Biochemist: What is the target, and what are the starting sequences?

Structural biologist: The target is FlhE, a flagellar protein from Gammaproteobacteria, and the binder is a nanobody. All structures and binding outcomes here come from computed models of the complex, not from measurements.

Biochemist: The FlhE sequence, possibly one domain of the protein, is: MLTNKSTNYALTIPVLGPVPAGSVITSVNYSWNLSTLPSGLTVSLCHDTTATCVNVTSSKNGSVSNFNGLDANKKFIYVFRVSGSGSIFPVAYGMSDQVIVNYN

The starting nanobody is: QVQLVESGGGSVQAGGSLRLSCAASGSIFSIYAAGWYRQAPGKQRELVAAINSKGSTDYADFVKGRFTISRDNAKNTVYLQMNSLKPEDTAVYYCKAAIRLSRDSPYLELYWGQGTQVTVSS

Modelled complex:
Amino acid sequence: MLTNKSTNYALTIPVLGPVPAGSVITSVNYSWNLSTLPSGLTVSLCHDTTATCVNVTSSKNGSVSNFNGLDANKKFIYVFRVSGSGSIFPVAYGMSDQVIVNYN
Amino acid sequence: QVQLVESGGGSVQAGGSLRLSCAASGSIFSIYAAGWYRQAPGKQRELVAAINSKGSTDYADFVKGRFTISRDNAKNTVYLQMNSLKPEDTAVYYCKAAIRLSRDSPYLELYWGQGTQVTVSS
């Protein structure tokens, strides 16, 4: 749930199932959704830490190659932020968020 | 490892009361903001009530005046007092929280609880 502007909200998507050691990413399919889309919303998808991110604000669903070659055995993080000051009204809360990692 | 654990659900007659609790377990610095959500079978999950770090509250129109959200920061727990319950309040109730794991973290971590069933009989 997003209640305040100028605040970073992180959602961790853990690695599920066995991924062989040494596997590298070949593509990432993502999906995110919020109950409302506040003006000034930014959504980033990050690999392992918030240092390596792709802006995914423009589409709730997509495929990206920006993480190709990175370790497939790392978590992903969604970061939500609404620019400005004060409260977010109505409160924006997550509906369904997914990351599907393809690897070899 | 942080978990949100809901409790206090159950069955009551129409007009009755229940108090839901959502306790954050594990090592955290604080609950920044929290909310209660509900989902009836075949319906979308919807916000019931929210509370921010300053104690300001927000309620869905359908529960205004009957439910009260509150928090106990010392116990890392959020409550929903539900009075004057109606059969249409029957749903699984979920806690969600934005949690600051450490004092200096620039990020708030988002967690859902597992849900607790509330059933209101006419």
């Amino acid at each position: 749930m997003l209640t305040n502007k100028s605040t970073n909200y992180a959602l961790t998507i853990p690695v599920l199932g066995p991924v062989p050691a040494g596997s590298v990413i070949t593509s990432v399919n993502y999906s995110w959704n919020l109950s409302t889309l506040p003006s000034g919303l930014t959504v980033s998808l990050c690999h392992d830490t918030t240092a390596t991110c792709v802006n995914v604000t423009s589409s709730k669903n997509g495929s990206v190659s920006n993480f190709n070659g990175l370790d497939a055995n790392k978590k992903f993080i969604y970061v939500f932020r609404v620019s400005g000051s004060g409260s977010i009204f109505p409160v924006a809360y997550g509906m369904s968020d997914q990351v599907i990692v393809n690897y070899n | 490892q942080v978990q949100l654990v809901e409790s206090g659900g159950g069955s009551v007659q129409a007009g009755g009361s229940l108090r839901l609790s959502c306790a954050a377990s594990g090592s955290i610095f604080s609950i920044y903001a929290a909310g209660w959500y509900r989902q009836a079978p075949g319906k979308q999950r919807e916000l019931v009530a929210a509370i921010n770090s300053k104690g300001s509250t927000d309620y869905a129109d359908f529960v205004k005046g009957r439910f009260t959200i509150s928090r106990d920061n010392a116990k890392n727990t959020v409550y929903l007092q539900m009075n004057s319950l109606k059969p249409e309040d029957t749903a699984v109730y979920y806690c969600k929280a934005a949690i600051r794991l450490s004092r200096d973290s620039p990020y708030l971590e988002l967690y859902w609880g597992q849900g607790t069933q509330v059933t209101v009989s006419s």

Where is the site?

Structural biologist: It covers FlhE's N-terminal loop, the strand from N8 to T12, and nearby residues such as T50, V79 and Y93. The nanobody's CDR1 meets the loop, CDR3 pairs with the strand through backbone hydrogen bonds, and the framework rests against Y93. Numbering is sequential along each chain, with no antibody scheme.

Biochemist: What does L108Y in CDR3 do?

Structural biologist: It is predicted to impair binding. The leucine lies against FlhE's T7 and Y9, and its backbone bonds to N8 and A10. With tyrosine, no reliable complex emerges, so the cause is unclear and the starting design stays.

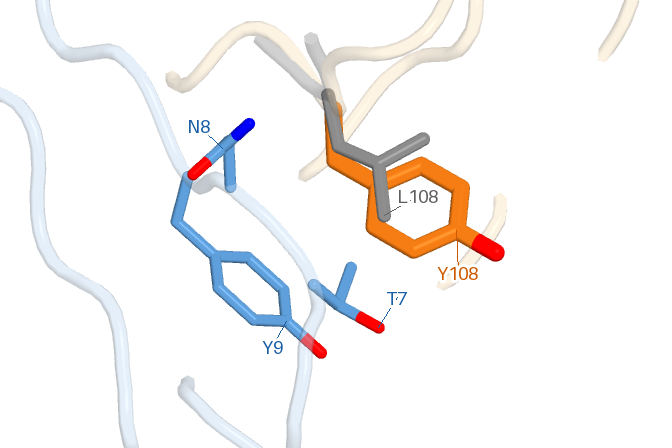
L108Y beside FlhE's T7, N8 and Y9, with the old side chain gray, the new one orange and the target's residues blue. These views use one predicted model apiece and draw its polar contacts as dashes; the text follows the consensus of the predictions, so the two can differ.

Biochemist: And A33Q+L108W, in CDR1 and CDR3?

Structural biologist: That mutant is a far poorer predicted binder. The small A33 sits against FlhE's M1 and T3. Both replacements add bulk and could crowd the interface, but the placement is too uncertain to blame either.

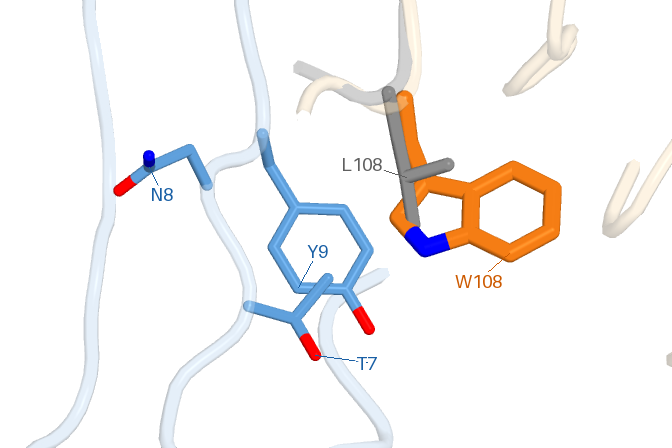
L108W with FlhE's T7, N8 and Y9.

Biochemist: How about E109W in CDR3?

Structural biologist: It is predicted to improve binding and becomes the best design so far. Glutamate only grazes FlhE's A10 and T12, whereas tryptophan settles against A10 and I77, a nonpolar patch that probably suits a broad ring better than a charge. The binder's N52 also reaches T3 and its P106 backbone bonds to N8, though Y37 leaves M1.

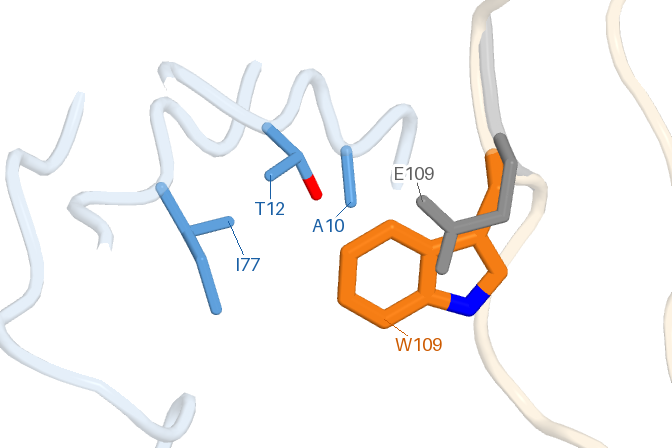
E109W with FlhE's A10, T12 and I77.

Biochemist: What if Y32N+A98F, in CDR1 and CDR3, is added to that?

Structural biologist: The result is expected to be a stronger binder, and both mutations carry forward. Alanine at 98 touches only FlhE's Y9, while phenylalanine spans M1 and Y9, plausibly filling nonpolar space between them. Position 32 gives up its contact with N4 and just brushes T3. The ring is an appealing explanation, but neither mutation is isolated.

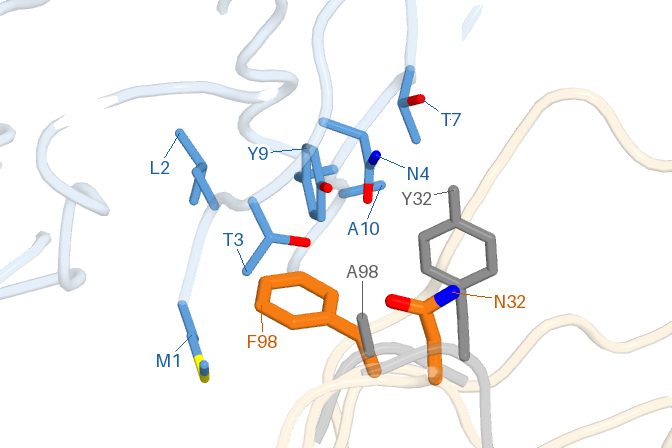
Y32N+A98F among FlhE's M1, T3, N4 and Y9.

Biochemist: Next is S53N+L108Y, in CDR2 and CDR3.

Structural biologist: This is a better predicted binder, and the new best design so far. Serine has no steady contact, and asparagine lightly touches FlhE's N4. Y108 keeps the backbone pairing and the T7 contact but leaves Y9. The binder's N32 now lies against Y9 and hydrogen bonds to it and T3, which may explain the gain. L108Y alone sets the starting design back, so its effect may depend on its neighbours, or S53N may outweigh it.

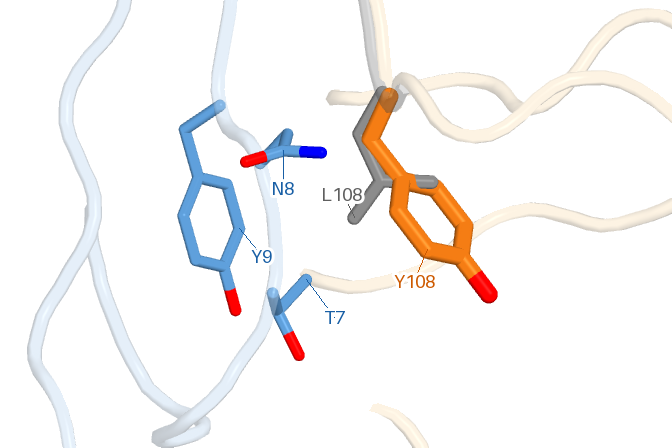
L108Y with FlhE's T7, N8 and Y9.

Biochemist: What about A34L+I51F, in CDR1 and CDR2?

Structural biologist: The pair is predicted to impair binding severely. Both original residues only skim FlhE's M1, and the mutant has no dependable placement. These positions usually face a nanobody's core, so larger side chains might disturb the fold.

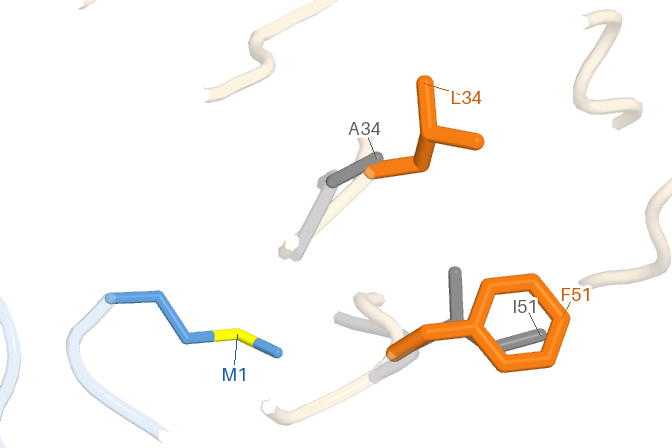
A34L+I51F laid onto the earlier design's pose, near FlhE's M1.

Biochemist: And S56R+L110E, in CDR2 and CDR3?

Structural biologist: These are predicted to improve binding, and both join the best design so far. Serine makes no lasting contact, but the long arginine reaches FlhE's S87 and F89. Glutamate preserves leucine's backbone bond to A10 and its contact with L11. The binder's N53 gains a hydrogen bond to N4, and D58 trades one with Y93 for one with the V91 backbone. The wider CDR2 contact may be what helps, though the mutations come together.

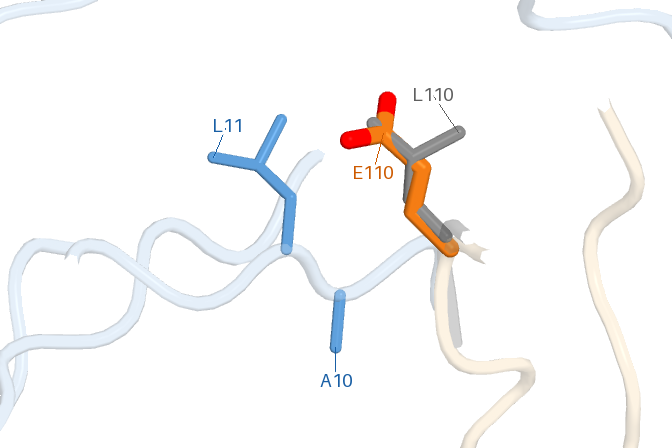
L110E with FlhE's A10 and L11.

Biochemist: How does N53Q+Y107R, also in CDR2 and CDR3, compare?

Structural biologist: It is expected to be a much weaker binder. N53 bonds to FlhE's N4, and the Y107 ring nestles among N8, A10, T50 and V79. A charge may fit that uncharged surface badly, and glutamine may overreach, but there is no trustworthy complex to show either.

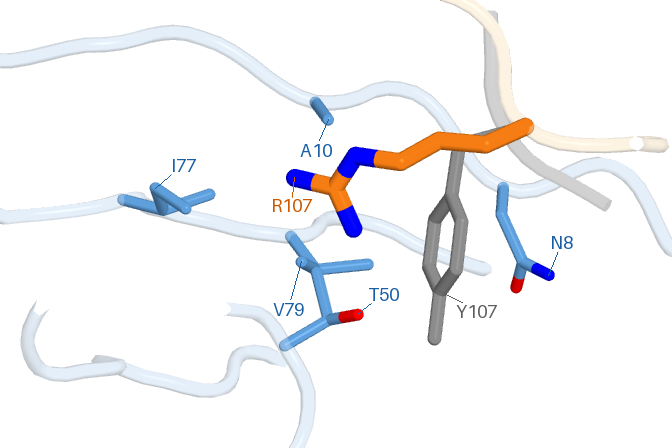
Y107R laid onto the earlier design's pose, among FlhE's N8, A10, T50 and V79.

Biochemist: What happens with N32L+D58N, in CDR1 and CDR2?

Structural biologist: It is a far poorer predicted binder. Leucine touches FlhE's T7 and Y9 but cannot make asparagine's hydrogen bonds to T3 and Y9. N58 stays against V91 without bonding to its backbone, and the binder's R56 slips off S87. The lost polar contacts probably matter, though the cost cannot be divided between the mutations.

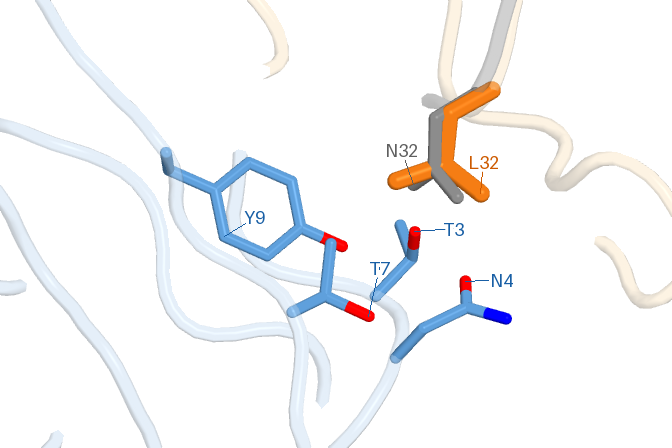
N32L with FlhE's T3, N4, T7 and Y9.

Biochemist: And D58I+F98Y, in CDR2 and CDR3?

Structural biologist: Together they are predicted to impair binding greatly. Isoleucine touches FlhE's V91 but has no side-chain acceptor for its backbone, and the binder's N53 and R56 lose N4 and S87. Tyrosine keeps phenylalanine's contacts with M1 and Y9. That casts suspicion on position 58, without clearing the added hydroxyl.

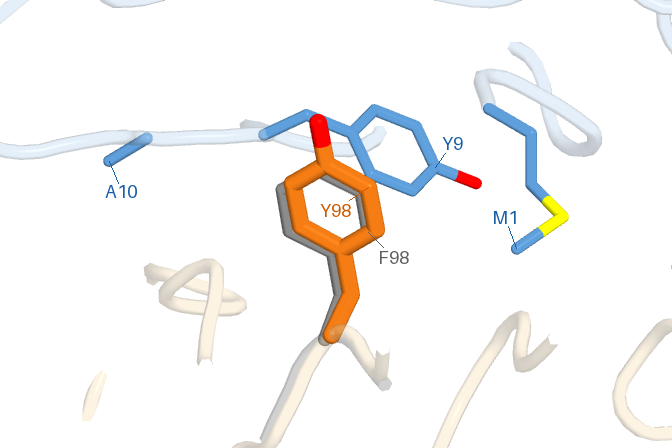
F98Y with FlhE's M1, Y9 and A10.

Biochemist: What about G35Y alone, in CDR1?

Structural biologist: A much weaker binder is expected. The glycine lies at the edge of FlhE's M1, and the tyrosine mutant cannot be positioned with confidence. A large ring may not fit there without moving the target.

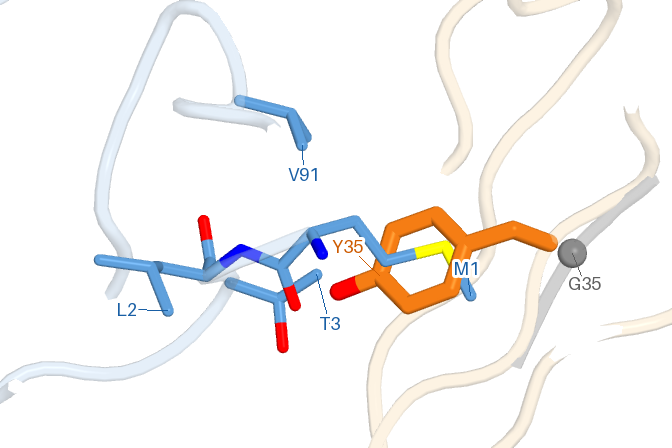
G35Y laid onto the earlier design's pose, near FlhE's M1, L2, T3 and V91.

Biochemist: How does N32H+E110S, in CDR1 and CDR3, fare?

Structural biologist: It is a far poorer predicted binder. Histidine keeps the hydrogen bond to FlhE's Y9 and touches N4, but loses the bond to T3. Serine retains glutamate's contacts with A10 and L11. Elsewhere, the binder's D58 loses its bond to V91 and Y107 leaves A10. Histidine may bridge the loop and strand less well, but serine could contribute too.

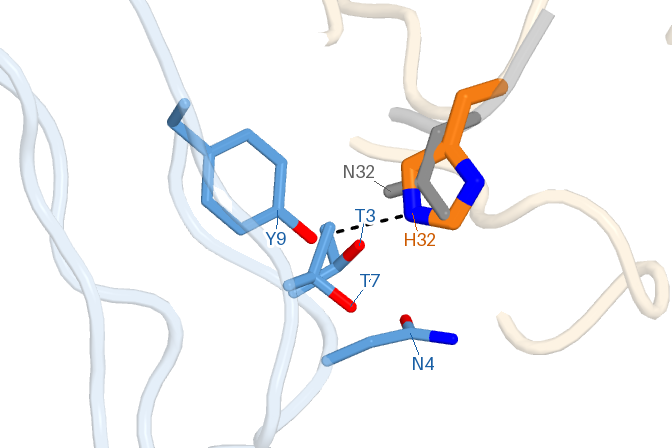
N32H with FlhE's T3, N4, T7 and Y9.

Biochemist: And N32A+Y107N, in the same loops?

Structural biologist: This pair is predicted to impair binding sharply. Alanine loses hold of FlhE's T3 and Y9. N107 hydrogen bonds to N8 but gives up the ring's contacts with A10, T50 and V79, and the binder's P106 loses its backbone bond to N8.

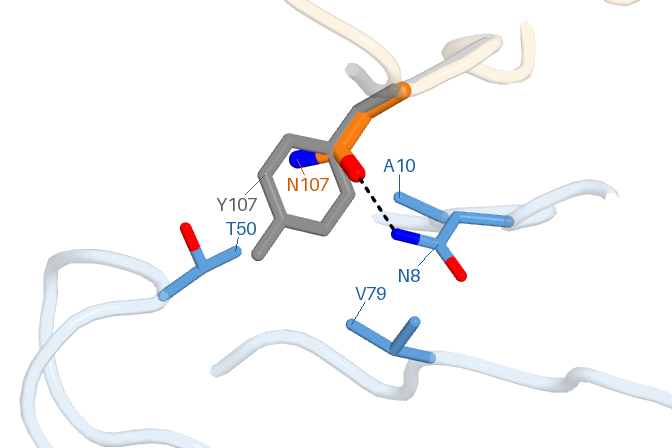
Y107N among FlhE's N8, A10, T50 and V79.

Biochemist: What does Y107N do by itself?

Structural biologist: It is a poorer predicted binder, though by less than the pair. The same bond to FlhE's N8 forms, and apparently cannot repay the lost ring contacts and P106 bond. Since adding N32A deepens the loss, the binder's N32 seems to matter in its own right.

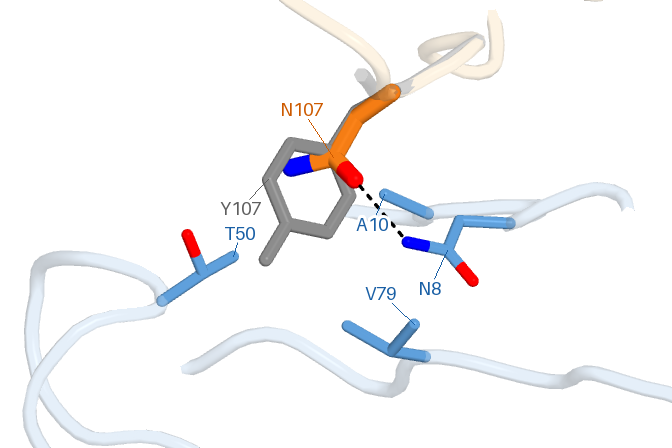
Y107N with FlhE's N8, A10, T50 and V79.

Biochemist: And F98H+Y107N, both in CDR3?

Structural biologist: That mutant is expected to be a weaker binder than the best design so far. Histidine still touches FlhE's M1 and Y9 and adds a hydrogen bond to the M1 backbone. However, N107 again lacks the ring's contacts, and the binder's W109 leaves T50. Histidine may be tolerated, but it does not rescue Y107N.

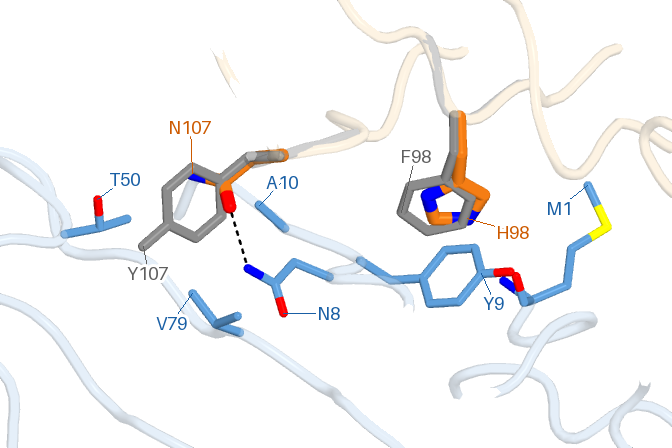
F98H+Y107N with FlhE's M1, N8, Y9, A10, T50 and V79.

Biochemist: What about N52Q+Y108K, in CDR2 and CDR3?

Structural biologist: It is a much poorer predicted binder. Glutamine stays against FlhE's T3 but loses the hydrogen bond to S87. Lysine keeps the backbone pairing and the T7 contact and also touches Y9, while the binder's N32 loses its hold on T3 and Y9. Either mutation could be unsettling that network.

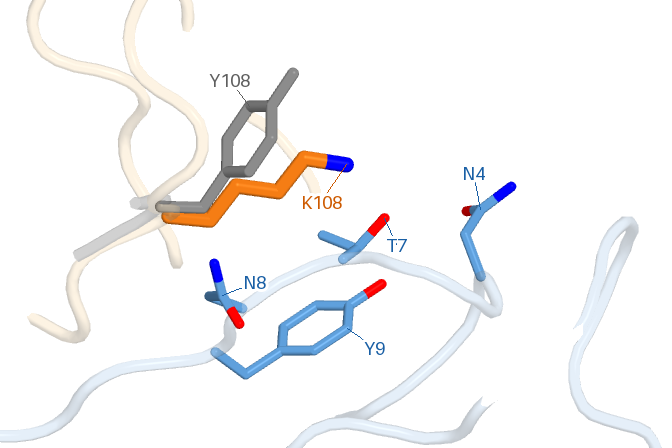
Y108K with FlhE's N4, T7, N8 and Y9.

Biochemist: And A33G+D58S, in CDR1 and CDR2?

Structural biologist: These are predicted to impair binding heavily. Without alanine's methyl group, position 33 only grazes FlhE's M1 and T3. Serine hardly reaches V91 and misses its backbone, and the binder's R56 leaves S87. Both smaller residues probably loosen the fit, in unknown shares.

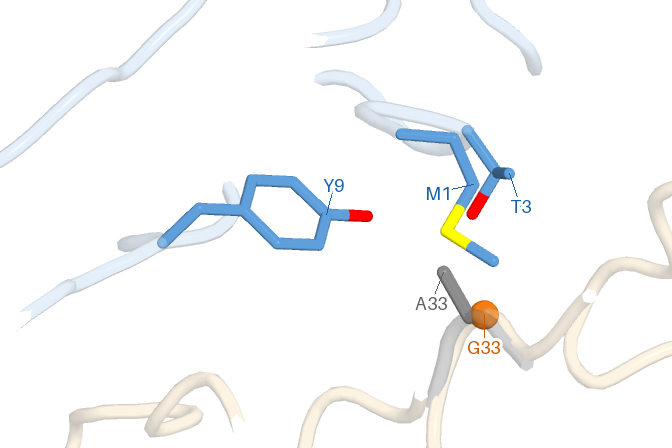
A33G with FlhE's M1, T3 and Y9.

Biochemist: What does G35Y+Y108Q, in CDR1 and CDR3, give?

Structural biologist: A far weaker binder is expected. Y35 now lies against FlhE's M1 and bonds to its backbone, but the nanobody shifts on the target. Q108 keeps the backbone pairing yet loses T7, and the binder's N32 lets go of T3 and Y9. The shift fits the idea that tyrosine lacks room at 35, although Y108Q may add to the damage.

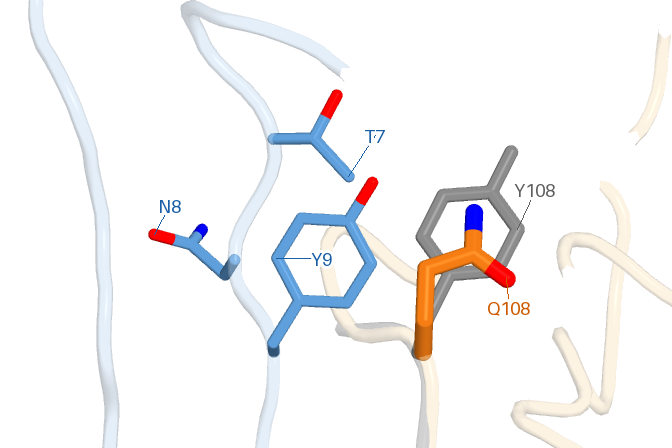
Y108Q with FlhE's T7, N8 and Y9.

Biochemist: Which design comes out best overall?

Structural biologist: The one carrying Y32N+S53N+S56R+A98F+L108Y+E109W+L110E. It is a far better predicted binder than the start, and its interface is modelled with confidence.

Its sequence is: QVQLVESGGGSVQAGGSLRLSCAASGSIFSINAAGWYRQAPGKQRELVAAINNKGRTDYADFVKGRFTISRDNAKNTVYLQMNSLKPEDTAVYYCKAFIRLSRDSPYYWEYWGQGTQVTVSS

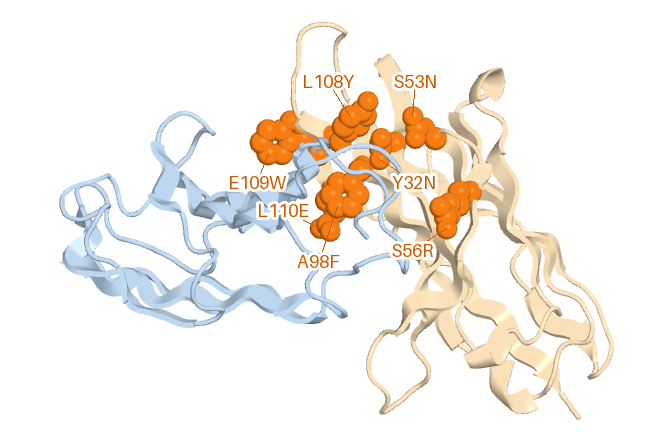
The whole final complex, with FlhE pale blue, the nanobody pale orange and side chains that differ from the start as orange spheres.

Biochemist: So what does FlhE want from a binder?

Structural biologist: The predictions favor a CDR3 whose backbone at 108 and 110 pairs with FlhE's N8 and A10, flanked by aromatic side chains. Single mutations best support the binder's Y107, against A10, T50 and V79, and W109, against A10, T50 and I77. F98, spanning M1 and Y9, and Y108, beside T7, are favored only as parts of combinations.

Around that core, they favor short polar side chains: the binder's N32 bridging T3 and Y9, N52 bonding to S87, N53 to N4, and D58 to the V91 backbone. A long R56 extends the contact to F89. Apart from N32, these preferences rest on mutations made in pairs.

The models suggest keeping alanine at 33 and avoiding bulk at 35, and perhaps at 34 and 51. They also disfavor giving up the ring at 107, or trading the hydrogen bonds at 32 and 58 for nonpolar contact.